A minibinder against tRNA (Adenine22-N1)-methyltransferase

An arginine stands on a helix of tRNA (Adenine22-N1)-methyltransferase from Dielma fastidiosa, placing a positive charge beside a nonpolar patch of leucine and isoleucine. This site is the target of a 64-residue minibinder. All structures and binding effects described here are predictions, drawn from evaluating modelled interfaces rather than from measurement.

Target sequence: MKLSKRLAAIKQFVLKDSILADIGCDHAYLPCACVLDGTCVRAYACDINEGPLQRAMATIKETDTLDRVFPLLCAGLSDCPEEVDCVIISGMGYETIKMILENDFERLPQFKRLILQSNSDVDLLRQWLSDHSFAIVDEDLVHEGHYYQIVVAEPFGGRKLSDDEILFGPLMPQKELFQEYWEYRRHKLSLILDQLAEDHDKYAELTELFQRIDKQLKTSS

Starting binder: SGSVDEAMVLYGPLFKQLVGQEPEFDEVIIDIFIAKYRKKYGDDPDAIEEFRQKLKKMIAKIPQ

Computed backbone of the complex, before any changes:
Amino acid sequence: MKLSKRLAAIKQFVLKDSILADIGCDHAYLPCACVLDGTCVRAYACDINEGPLQRAMATIKETDTLDRVFPLLCAGLSDCPEEVDCVIISGMGYETIKMILENDFERLPQFKRLILQSNSDVDLLRQWLSDHSFAIVDEDLVHEGHYYQIVVAEPFGGRKLSDDEILFGPLMPQKELFQEYWEYRRHKLSLILDQLAEDHDKYAELTELFQRIDKQLKTSS
Amino acid sequence: SGSVDEAMVLYGPLFKQLVGQEPEFDEVIIDIFIAKYRKKYGDDPDAIEEFRQKLKKMIAKIPQ
Repeated sequence: MKLSKRLAAIKQFVLKDSILADIGCDHAYLPCACVLDGTCVRAYACDINEGPLQRAMATIKETDTLDRVFPLLCAGLSDCPEEVDCVIISGMGYETIKMILENDFERLPQFKRLILQSNSDVDLLRQWLSDHSFAIVDEDLVHEGHYYQIVVAEPFGGRKLSDDEILFGPLMPQKELFQEYWEYRRHKLSLILDQLAEDHDKYAELTELFQRIDKQLKTSS
Repeated sequence: SGSVDEAMVLYGPLFKQLVGQEPEFDEVIIDIFIAKYRKKYGDDPDAIEEFRQKLKKMIAKIPQ
């Protein structure tokens, strides 16, 4: 089975010998791949919707993983088995990820690792993790049609992140695609600022953002 | 309305060029094009709201 670049990048952070829950599993390619290569003991392919679970079951049958990958109809984390110690929440917007985490907040310290891929507002995700004492232990940046940021969090040992660490990621400047991505963001922002009226209520905010990105790129280049 | 249809033809390609994977910029980009509409076609609130909704629909159709 071949994973997309995005899914392969997420998989690299799955803990060896873990019991995995993949929240919003879609076709369940990730949990199947993790049990097939011996990374996970077993996995739960979780989704709130029946359609994705039907596609997950098709993948589970095709890969002959019925004894190790279990589809689960559930809303977020509330119905995940207590044995689960590694969680993937990916392919969702920040507000959905936040809701999933907050709905079962007391349970989060029991998971050894959360592997998070938000389609939006990744800075707010880092802020949320920092505010709740989660440690960001790794990150990755991949490009597959779009740029995807992966944030790997563990309970306990978190520190307050600086404003620049919230925006850019505390571990992202060492990543291969960091320069390319933020050059793309800076260019897009310059095009917007060239057309935005200087009296627009967001003009000062976006100018400051441009300057922060420009400063970071000079520092990390 | 006729002005909104003309504006979509005139500004649609430029709008697509600016919108992308970063939804945090979408409202600012919409405001840029609302300002262009007001300058060319005037300040009819019903027409402006129609144009705004058509721009939002274009964003919703962009693959993510």

The arginine is the target's R185, with K188 a helical turn away. The binder's E24 pairs with R185, and its E22 with K188. From the binder's second helix, F25, V28, I29 and I32 cover the target's patch around I192, L196 and L206, while L18 of the first helix rests on the target's L191. Each step makes one substitution in the baseline, the best design so far.

The first step, V28M in the binder's second helix, is expected to hurt badly. Valine fits against the target's L196, K202 and L206, whereas methionine keeps K202 and L206 but loses L196. Elsewhere the binder's first helix gains contacts, but L18 and Q21 lose hydrogen bonds to the target. The longer side chain may be shifting the binder in a space better suited to a compact one.

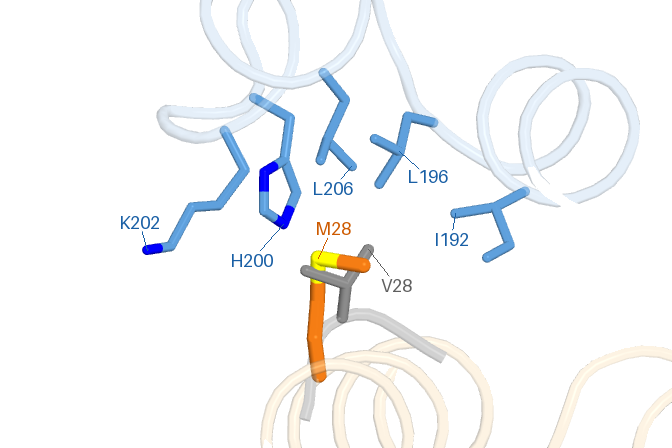
V28M beside the target's L196, K202 and L206, with the old side chain in gray, the new one in orange and target residues in blue. Throughout, dashed lines are the polar contacts of just the one model drawn; the text counts only contacts that most of the models share.

V9E, in the binder's first helix, is computed to be favorable. Neither valine nor glutamate keeps a consistent contact with the target, so the interface does not explain the gain. Glutamate generally suits an exposed helix better than valine does, and an effect on the binder's own fold is possible. V9E enters the baseline.

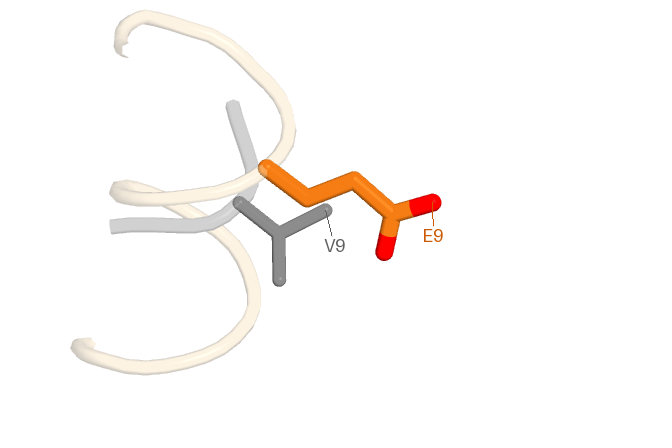
V9E, with no target residue near enough to be drawn.

F25H, in the second helix, leaves predicted binding about the same. Phenylalanine reaches the target's K188, L189, I192, L206 and L209, while the smaller, more polar histidine retains only L206. The binder's E24 also loses its salt bridge to R185. New contacts from the binder's Q21, P23 and E24 to the target's Y184, S120 and D121, respectively, may compensate. The baseline keeps F25.

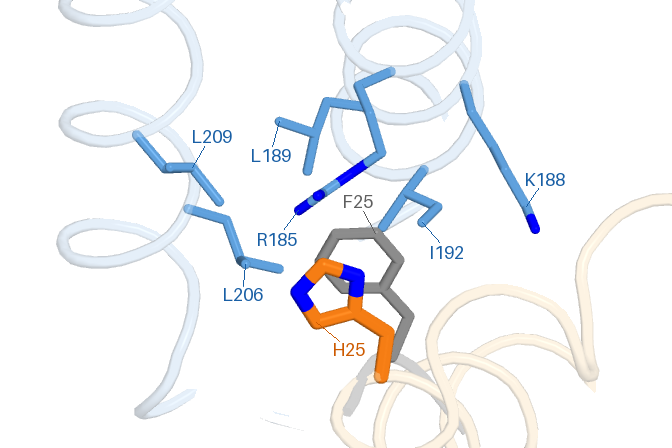
F25H with the target's K188, L189, I192, L206 and L209.

With E22D, in the loop between the binder's first two helices, the predicted effect is negative. In this baseline glutamate simply lies against the target's R185. Aspartate keeps that contact and adds salt bridges to R185 and K188, while the binder's F25 loses touch with K188. The shorter side chain may strain the loop to reach these charges, but the contacts give no clear explanation, and E22 stays.

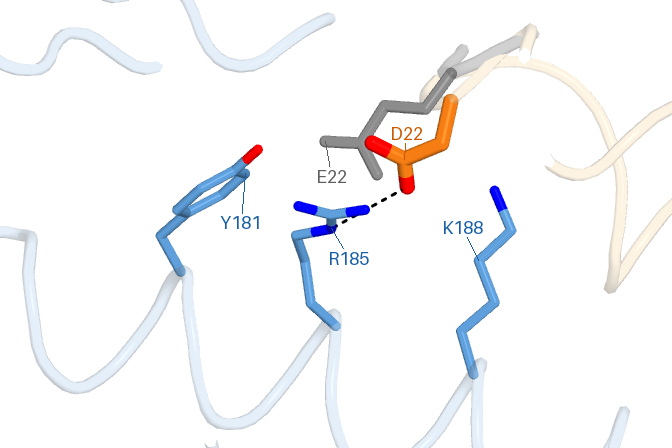
E22D with the target's Y181, R185 and K188.

E24W, at the start of the second helix, makes the design far less likely to bind, by the model. Glutamate forms a salt bridge with the target's R185. Tryptophan instead leans on the target's L206 and L209, and the binder's F25 again parts from K188. The added nonpolar contact apparently cannot replace an acid beside the arginine, so the substitution is dropped.

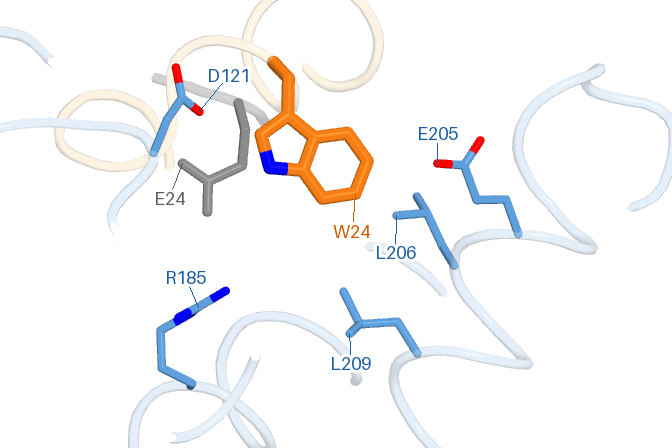
E24W with the target's R185, L206 and L209.

F25Y is computed to be unfavorable. The tyrosine hydrogen-bonds to the target's R185 and still meets L189, I192 and L206, but it gives up K188 and L209. The new bond may not repay the change in how the ring sits. Polarity alone is an unlikely cause, since histidine is tolerated here. Phenylalanine remains.

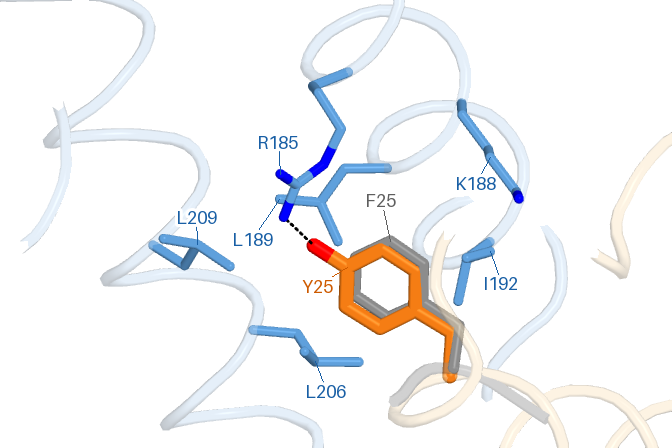
F25Y with the target's R185, L189, I192, L206 and L209.

For I32V, farther along the second helix, the predicted effect is strongly negative. Both residues touch the target's Q195 and L196, so the change in partners offers no clue: there is none. Valine is one carbon smaller and probably fills the space less snugly, though this is only an inference. The baseline retains I32.

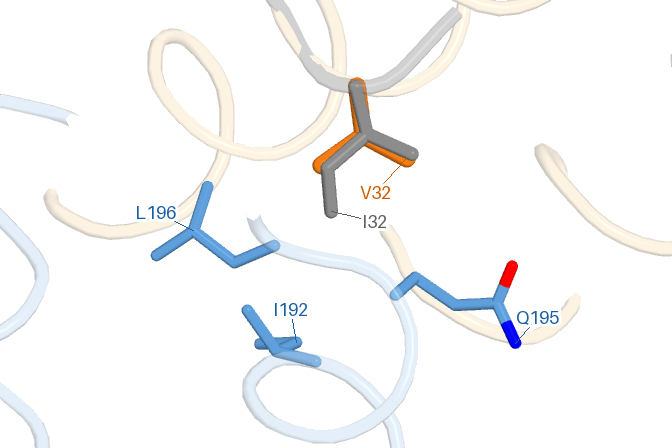
I32V with the target's I192, Q195 and L196.

F25E is computed to be roughly neutral. Glutamate keeps only I192 from the target's nonpolar patch, but it forms salt bridges with R185 and K188, as the binder's E24 loses its own bridge to R185. The backbone of the binder's G20 gains a hydrogen bond to the target's H146, and Q21 meets Y184. Charge pairing appears to stand in for lost nonpolar contact, without improving on it, and F25 is kept.

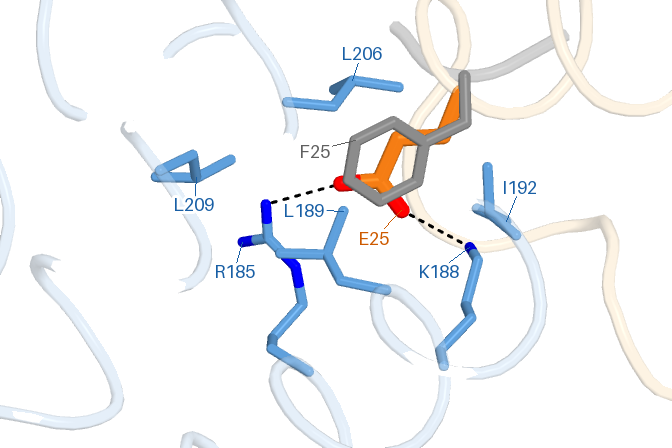
F25E with the target's R185, K188, I192 and L206.

E24Q is expected to hurt. Glutamine has nearly the shape of glutamate but no charge, and the salt bridge gives way to glancing contact with the target's R185 and L209. The binder's F25 also loses K188. Together with the tryptophan result, this suggests that the negative charge is what matters at position 24, and the glutamate stays.

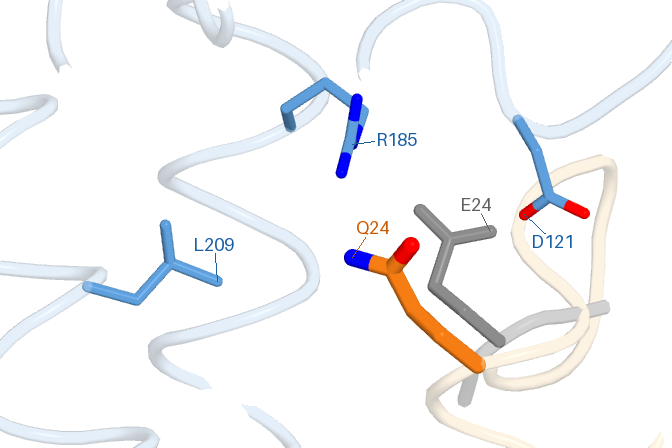
E24Q with the target's D121, R185 and L209.

F25T leaves the design less likely to bind, by the model. Of the phenylalanine's partners on the target, the small threonine reaches only I192. Histidine and glutamate also shed nonpolar contacts, but new interactions accompany both, and none appears with threonine. That difference may account for the loss, and the baseline is unchanged.

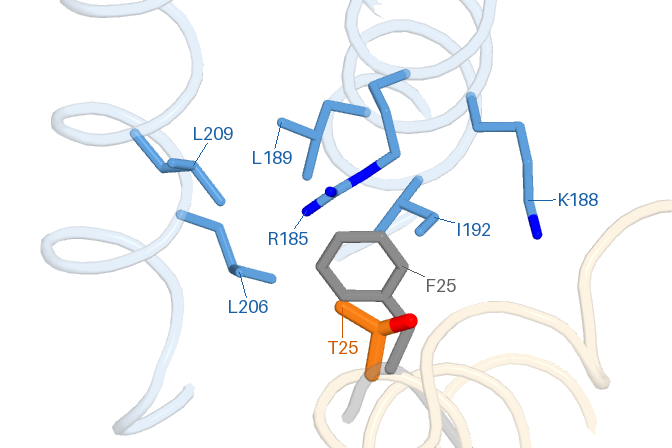
F25T with the target's K188, L189, I192, L206 and L209.

F15L, in the first helix, is expected to help. Neither side chain has a lasting contact with the target, but the neighbors rearrange. The binder's Q17 gains a backbone hydrogen bond to the target's K188 and a contact with L191, and L18 reaches Q195. Meanwhile L18 loses its own backbone bond to K188, and F25 loses contact with that lysine. The smaller leucine may let the helix settle differently against the target. F15L joins V9E in the baseline.

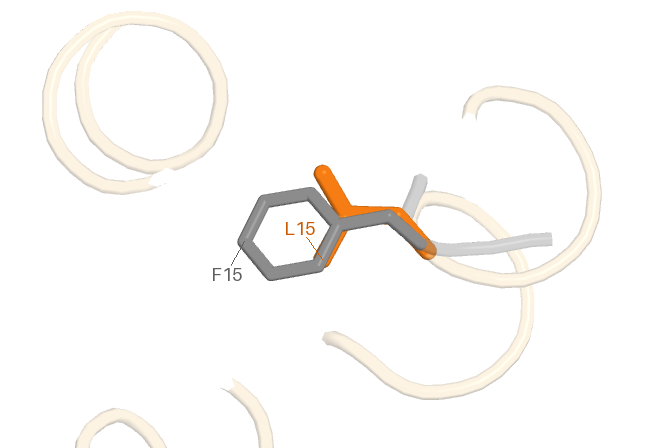
F15L, with no target residue within drawing distance.

E22D, tried on this new baseline, has little predicted effect. Here glutamate lies along the target's R185 and forms a salt bridge with it, while aspartate holds no regular contact at all. Aspartate thus gains bridges at a predicted cost in one setting and loses one freely in another, so salt bridges are a poor guide at this position. E22 is retained.

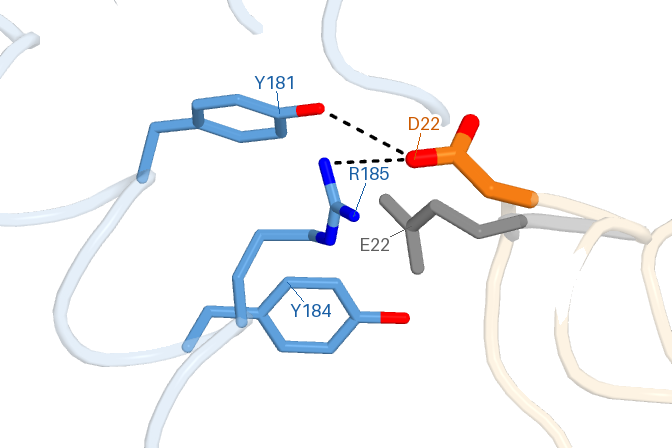
E22D with the target's Y181, Y184 and R185.

A return to F25H is expected neither to help nor to hurt. Phenylalanine now covers the target's L189, I192, L206 and L209, and histidine touches only I192. No compensating contacts appear this time, so the tolerance is unexplained, and compensation cannot be the whole story at position 25. The baseline keeps phenylalanine.

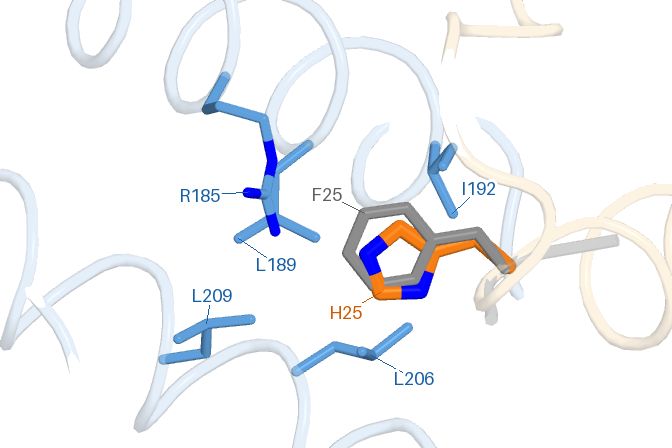
F25H with the target's L189, I192, L206 and L209.

Y11F, in the first helix, is computed to make no real difference. It removes a hydroxyl from a ring that stays clear of steady engagement with the target in either form. No interface interaction is made or broken, and tyrosine stays.

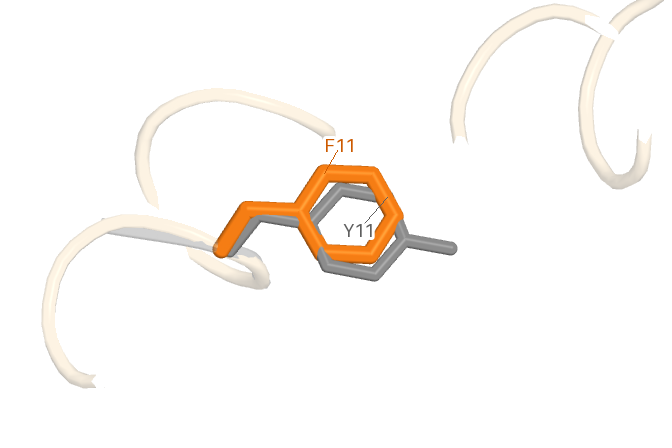
Y11F, with no target residue close enough to show.

L18A, near the end of the first helix, is computed to be highly unfavorable. Leucine rests on the target's L191 and Q195, and alanine reaches neither, making only a backbone hydrogen bond to K188. The binder's Q17 and V19 lose their backbone bonds to K188, and Q17 leaves L191. New polar links, from the binder's Q21 to H146 and E22 to K188, do not make up the loss. Leucine probably anchors this end of the helix, and it is kept.

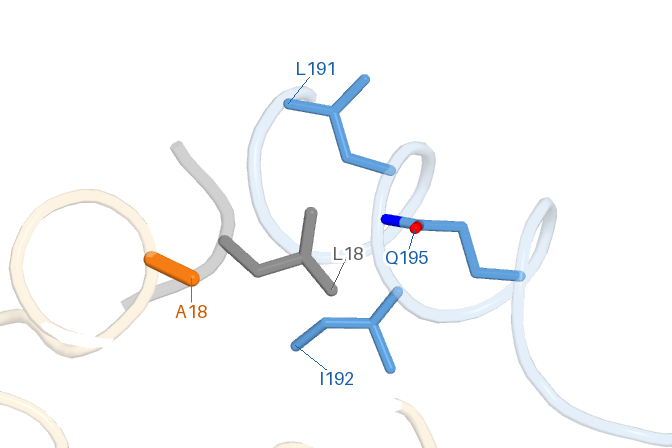
L18A with the target's L191, I192 and Q195.

With S1G, at the binder's N-terminus, the design is about as likely to bind as before, by the model. Neither residue settles against the target, which fits the lack of effect. Serine remains.

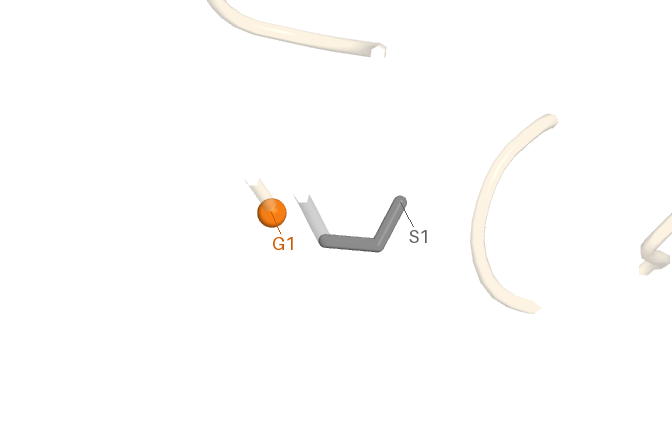
S1G, with no target residue nearby to draw.

The predicted effect of Q17E, in the first helix, is negligible. Both residues bond to the target's K188 through the backbone and lie against L191. These interactions do not need the amide, and the new charge forms no salt bridge, which may explain the indifference. Q17 stays.

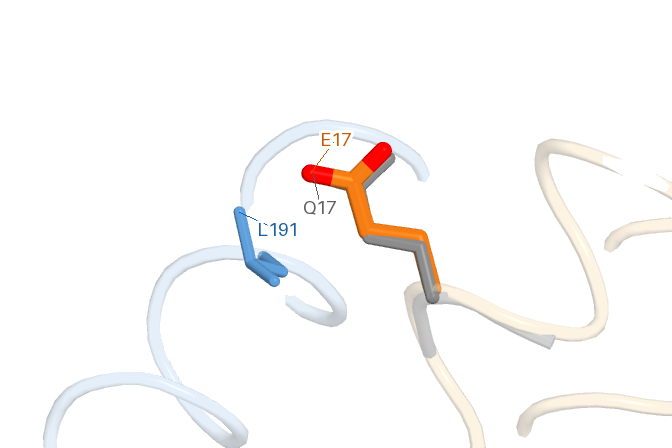
Q17E with the target's L191.

Q64N, at the binder's C-terminus, is computed to be about neutral. Glutamine leans on the target's H146, while the shorter asparagine only grazes it. This terminal contact seems to contribute little, and the substitution is not carried forward.

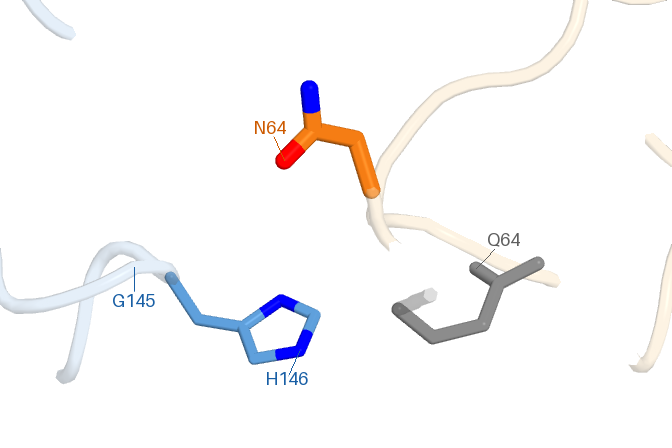
Q64N with the target's G145 and H146.

The best design overall carries V9E and F15L. It is far more likely to bind than the starting design, by the model, and its interface is predicted with confidence, although neither substituted residue is in regular contact with the target.

Final binder: SGSVDEAMELYGPLLKQLVGQEPEFDEVIIDIFIAKYRKKYGDDPDAIEEFRQKLKKMIAKIPQ

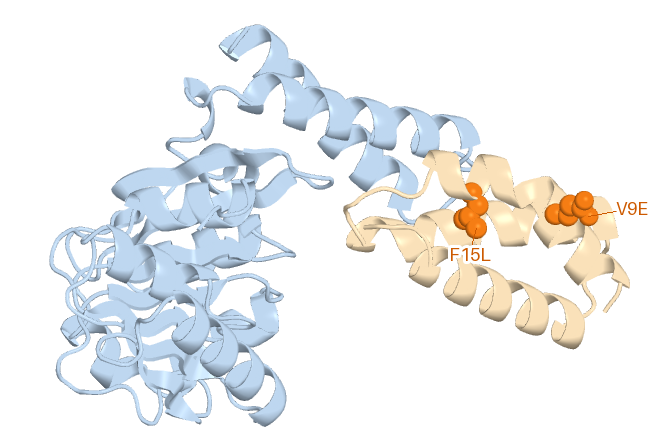
The final complex, with the target in pale blue, the binder in pale orange and the side chains that differ from the start as orange spheres.

The predictions favor a binder with closely fitted aliphatic side chains: leucine at 18 against the target's L191 and Q195, valine at 28 against L196, K202 and L206, and isoleucine at 32 against Q195 and L196. Shrinking 18 or 32, or lengthening 28 to methionine, carries a large predicted cost. They also favor glutamate at 24 facing the target's R185, where the uncharged glutamine and especially the bulky tryptophan are best avoided.

Position 25 is more permissive. Phenylalanine covers the nonpolar patch, and histidine or glutamate is computed to do about as well, but tyrosine and threonine are disfavored. Glutamate is the safer choice at 22, while the substitutions tried at 1, 11, 17 and 64 matter little. The binder's Q21, I29, D31 and K36 complete the modelled interface, meeting the target's Y147, I192, H200 and Q195 respectively, though their roles are untested. Behind this contact surface, the predictions favor glutamate at 9 and leucine at 15, perhaps for how they shape and position the first helix.